A binder for this BrnT family toxin faces a chemical compromise. The site mixes acidic and aromatic side chains along a strand, with loops and a helix nearby, so a partner must satisfy polar groups while covering oily ones. Our binder is a nanobody, and both chains are numbered sequentially, without an antibody numbering scheme. Every complex here is a model, and every binding outcome a prediction drawn from it.

The target: MDNYLYNHSMRSTFTLTWDEAKRQKTINDRGIDFSDAAIVFAGPTFEFEDVRQHYGECRLICFGLLAGRMVAIGYVQRGEKRHIFSMRKANEREITRYQEQLG

The starting nanobody: QVQLVETGGGLVQAGGSLRLSCAASGRTFSRLAMAWFRQAPGTEREFVALITGSGLTYYADSVKGRFVISRDNDKNMAYLQMNSLKSEDTAIYYCGAARGFSGNTRLAPKNVDYWGQGTQVTVSS

Initially, the binder's CDR2 loop gathers around target E49, while F101 in CDR3 pairs backbone to backbone with target E47. This is our first working design.

S54L+R99K+N111R moves predicted binding downward. Binder S54 had hydrogen-bonded to target E49, R99 had grazed target F48, and N111 had rested on target F46. The variant has no reliable pose, leaving the cause open.

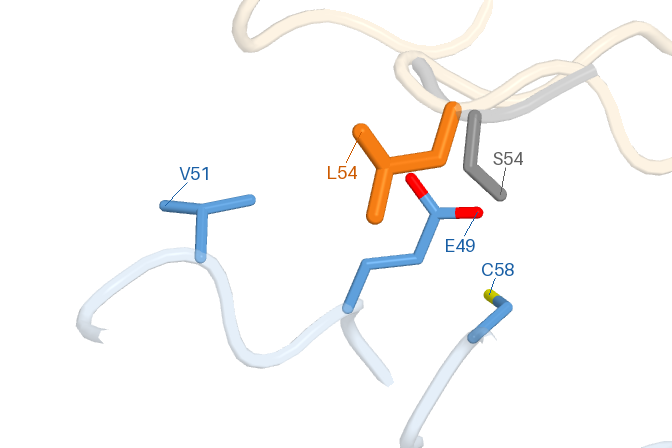
S54L near target E49, V51 and C58, with the old side chain gray, the new one orange and target residues blue. Here and below, any dashes link polar atoms that lie close in one sampled model; the discussion ignores those that don't recur across predictions.

T52S+G100E+F101Y, compared with the working design, is predicted to reduce affinity sharply. Binder T52 had bonded to target E49, and G100 lay beside target F46, E47 and F48. No convincing complex emerges; a glutamate so near target E47 may be unwelcome.

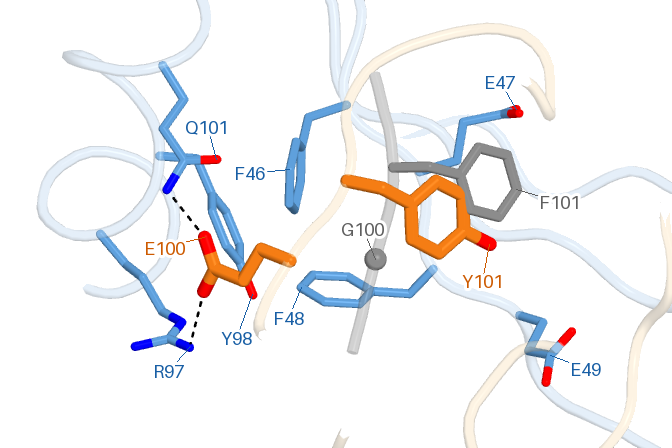
F101Y and G100E beside target F46, E47, F48 and E49.

The F101R+T105Q+K110Y replacements greatly reduce modelled affinity. They remove the binder ring that lay against target E47 and L60, and the lysine that bonded to target L102's backbone. Where the new side chains sit is uncertain.

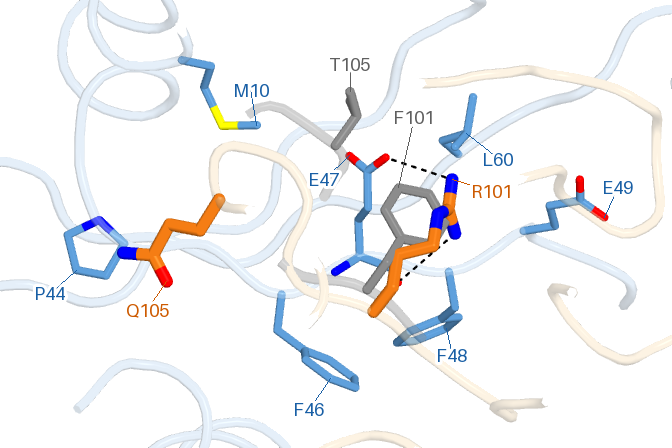
F101R and T105Q with target M10, E47 and L60.

For S54N+L56M+K110Q, predicted binding falls steeply. The original binder residues met target E49, Q77 and L102, respectively. The replacements are chemically modest, but without a dependable pose the contacts cannot explain the drop.

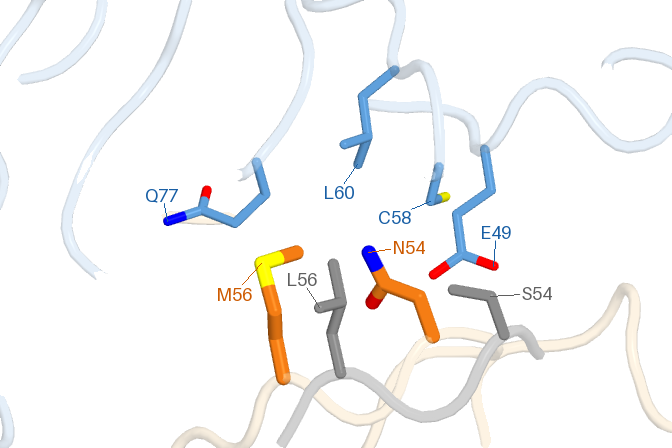
S54N and L56M near target E49, C58 and Q77.

S54V+L56N+F101K is expected to bind far more weakly than the working design. Binder L56 and F101, both hydrophobic packing residues, turn polar, which could be costly, though the model settles on no clear arrangement.

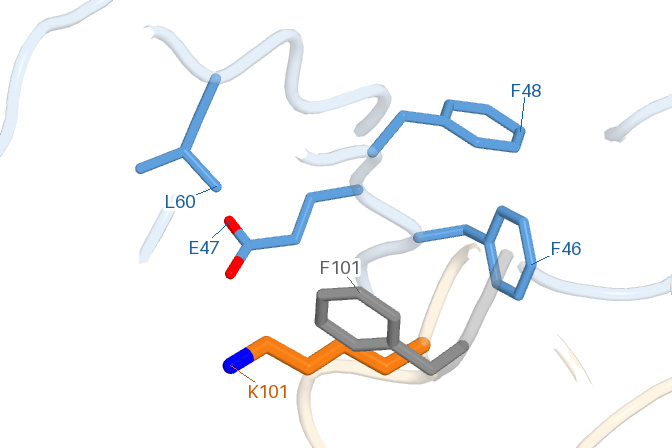
F101K beside target E47, F48 and L60.

The S54R+G100L+G103A replacements cut computed affinity heavily. Binder G103 had made a backbone hydrogen bond to target T45. Losing two glycines might restrict CDR3, and arginine might crowd CDR2, but no trustworthy pose supports either idea.

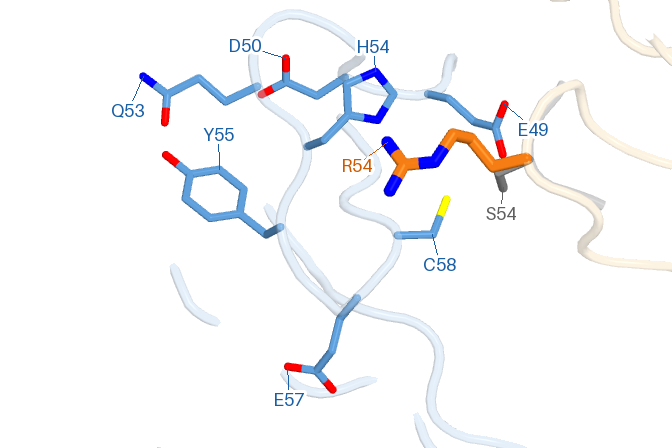
S54R near target E49, D50 and C58.

With G53N+S54A+L56Y, predicted binding heads far downward. Binder G53 and S54 had both offered backbone hydrogen bonds to target E49. Reshaping this turn may disturb them, although the variant cannot be placed with confidence.

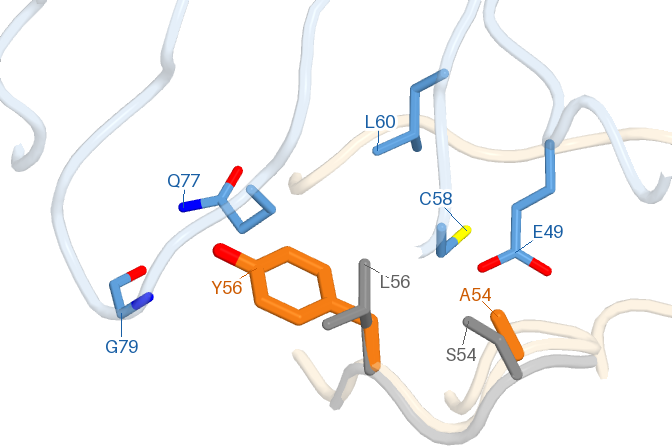
L56Y and S54A laid onto the earlier pose, near target E49, C58 and Q77.

S54T+G100D+F101Y is predicted to lose much of the working design's affinity. Again an acid lands beside the binder residue that paired with target E47, again that residue becomes tyrosine, and again the pose is unresolved.

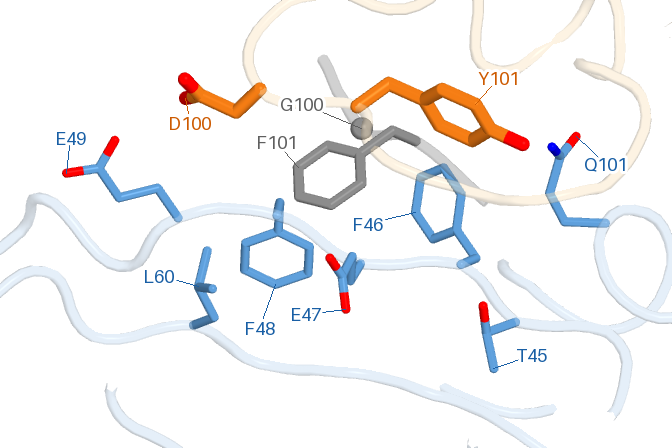
F101Y and G100D alongside target F46, E47 and F48.

The G103N+L107R+P109A replacements greatly enhance predicted affinity. Binder N103 keeps a backbone bond to target T45 and adds hydrogen bonds to T45 and the G43 backbone, while packing on P44 and T45. An amide suits such exposed polar groups, making it the likeliest contributor, since binder R107 only brushes the target and A109 makes no steady contact. The pose shifts, and binder K110 and N111 lose their hydrogen bonds. This becomes the working design.

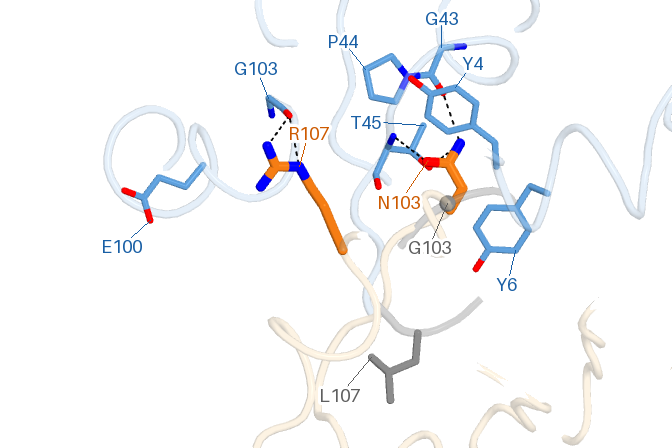
G103N and L107R with target G43, P44, T45 and E100.

For L32Y+S54A, predicted binding stays about level. Binder position 32, in CDR1, has no steady contact either way. A54 loses serine's side-chain bond to target E49 but keeps the backbone bond and the packing on C58, suggesting the hydroxyl is dispensable. Neither replacement is kept.

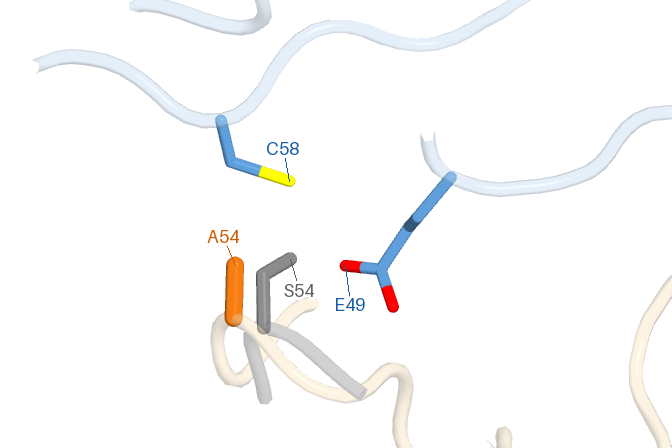
S54A beside target E49 and C58.

G100L+N103W, against the working design, is predicted to reduce affinity severely. Binder L100 now packs on target F46 and F48, but W103 abandons target G43, P44 and T45 for E47, and the pose moves. The added hydrophobic contact apparently cannot repay the lost polar network.

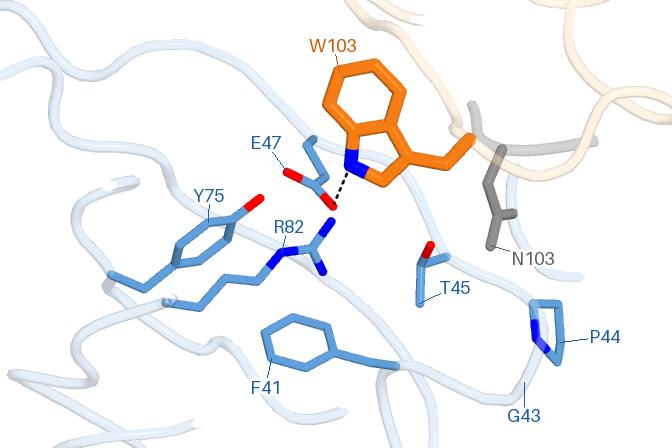
N103W among target G43, P44, T45 and E47.

The S54D+Y58F+R106N replacements sharply lower modelled affinity. Binder D54 leaves target E49, plausibly through charge repulsion, and binder T52 and G53 lose their bonds to it too. Binder F58 gives up tyrosine's packing on target M10, and N106 loses arginine's light touch on the target's N-terminus.

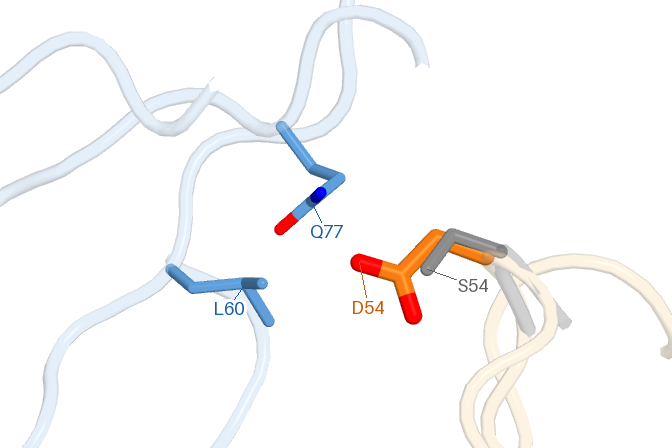
S54D near target L60 and Q77, with the old binder laid onto the new pose.

With Y58N+G100S+N111T, expected binding drops a long way. Binder Y58 had covered target M10, and N111 target F46. Losing the ring may matter, but no credible pose is available to separate the effects.

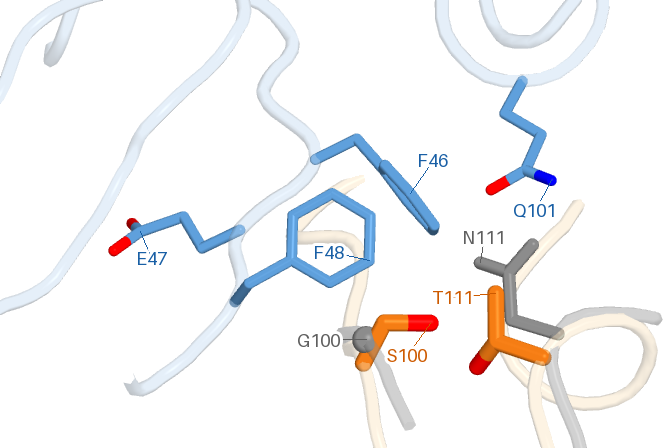
G100S and N111T near target F46, F48 and Q101.

S102R+N111D is predicted to enhance affinity over the working design. Binder R102 trades serine's bond to the target T45 backbone for packing on Q101, which its long side chain can reach. Binder D111 stays on target F46, and N104 gains a hydrogen bond to target D2. Both replacements carry forward, their shares of the gain unknown.

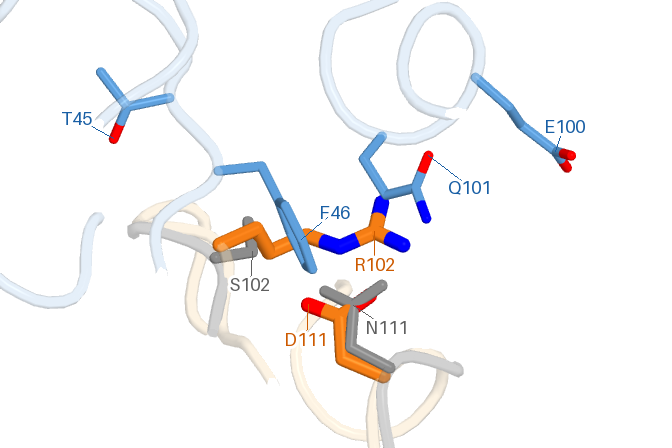
S102R and N111D with target T45, F46 and Q101.

The T52L+S54A+D111A replacements raise computed affinity. Binder L52 surrenders threonine's bond to target E49, while A54 keeps its backbone bond and A111 still rests on target F46. The pose shifts, bringing binder L50 and framework residue F47 onto target M10, and binder L56 from target L60 onto C58. This packing may outweigh the losses, which include binder N104's bond to target D2. We continue from this design.

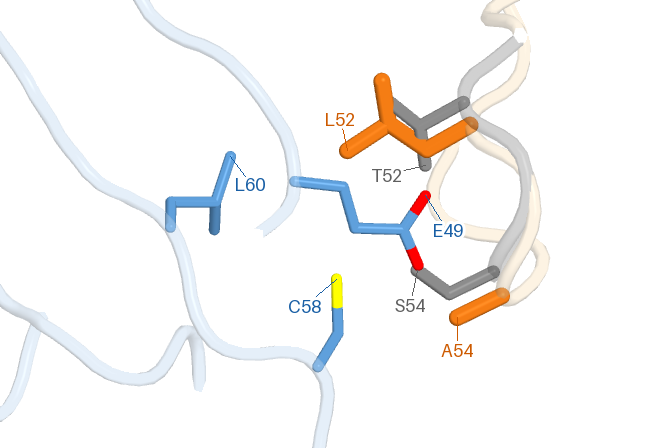
S54A and T52L beside target E49, C58 and L60.

For A54V+R107K, predicted binding barely moves. Binder V54 retains the backbone bond to target E49 and adds packing there. Binder K107 swaps arginine's packing on target Y4 for a bond to the target G103 backbone, and binder N104 loses its bond to Y4. The trades may cancel, and the working design stands.

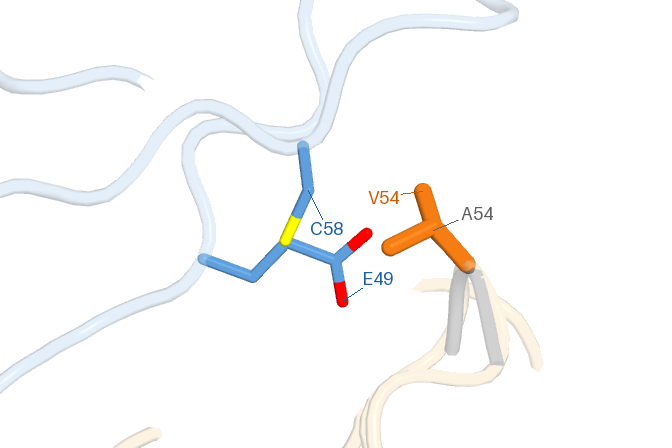
A54V next to target E49 and C58.

G100E+F101Y is predicted to weaken binding drastically relative to the working design. Binder F101 had been nestled among target M10, E47 and L60. A hydroxyl there, or an acid next door, may fit poorly; lacking a firm pose, we cannot say which.

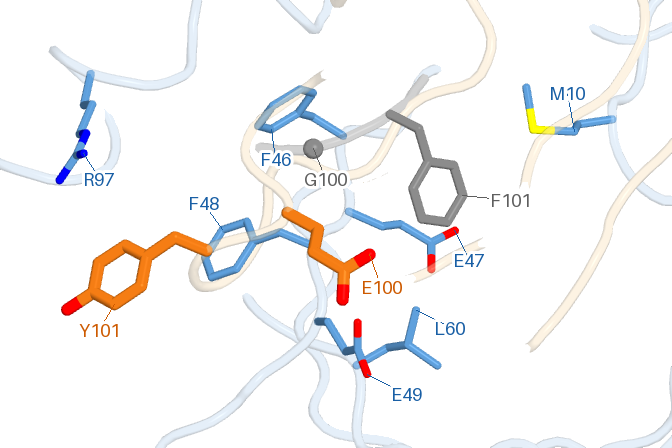
F101Y and G100E laid onto the earlier pose, near target M10, E47 and L60.

The Y58H+F101I replacements strongly reduce predicted affinity. Binder I101 still pairs with target E47 but no longer packs on M10 or L60, and binder H58 leaves target M10 and R11 for Y6. Binder L50 and N103 also lose M10. A new salt bridge from binder R106 to target D2 seemingly cannot offset uncovering that methionine.

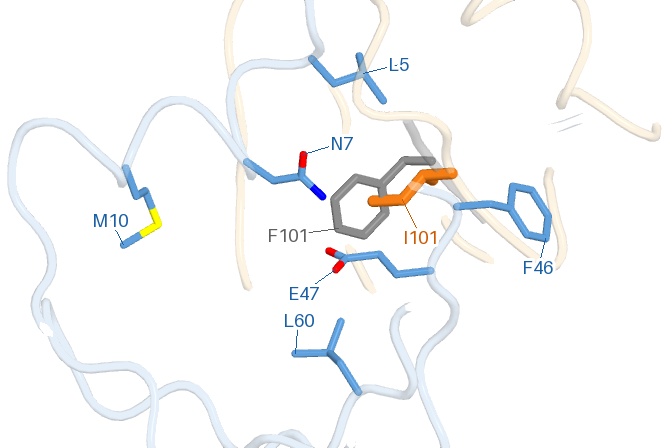
F101I with target M10, E47 and L60.

The best design overall carries T52L+S54A+S102R+G103N+L107R+P109A+N111A. It has a confidently modelled interface and is predicted to bind far better than the start.

Its sequence: QVQLVETGGGLVQAGGSLRLSCAASGRTFSRLAMAWFRQAPGTEREFVALILGAGLTYYADSVKGRFVISRDNDKNMAYLQMNSLKSEDTAIYYCGAARGFRNNTRRAAKAVDYWGQGTQVTVSS

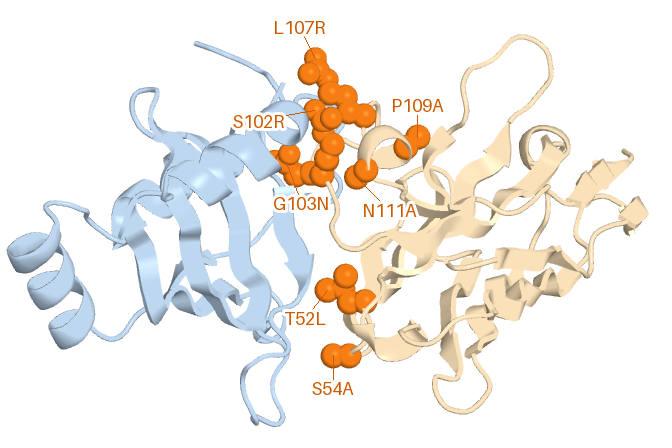
The final complex, with the target pale blue, the binder pale orange and side chains that differ from the start as orange spheres.

The predictions favor a binder that combines backbone hydrogen bonds with hydrophobic cover. Binder F101 pairs with target E47 and joins binder F47, L50 and Y58 around target M10. Asparagine at binder position 103 bonds to the backbone of target F41, G43 and T45, while binder residues 104 to 107 lie along target Y4 and H8. Arginine at binder position 102 reaches target Q101, and alanine at 111 suffices against target F46. In CDR2, G53 and residue 54 hold target E49 through their backbones, and alanine or valine can serve at 54 in the later designs.

The models argue against acid at binder position 54, tryptophan at 103, and replacing Y58, G100 or F101. Every design altering those three fares far worse, though always with other replacements present, so these are cautions about combinations, with no single residue proven responsible.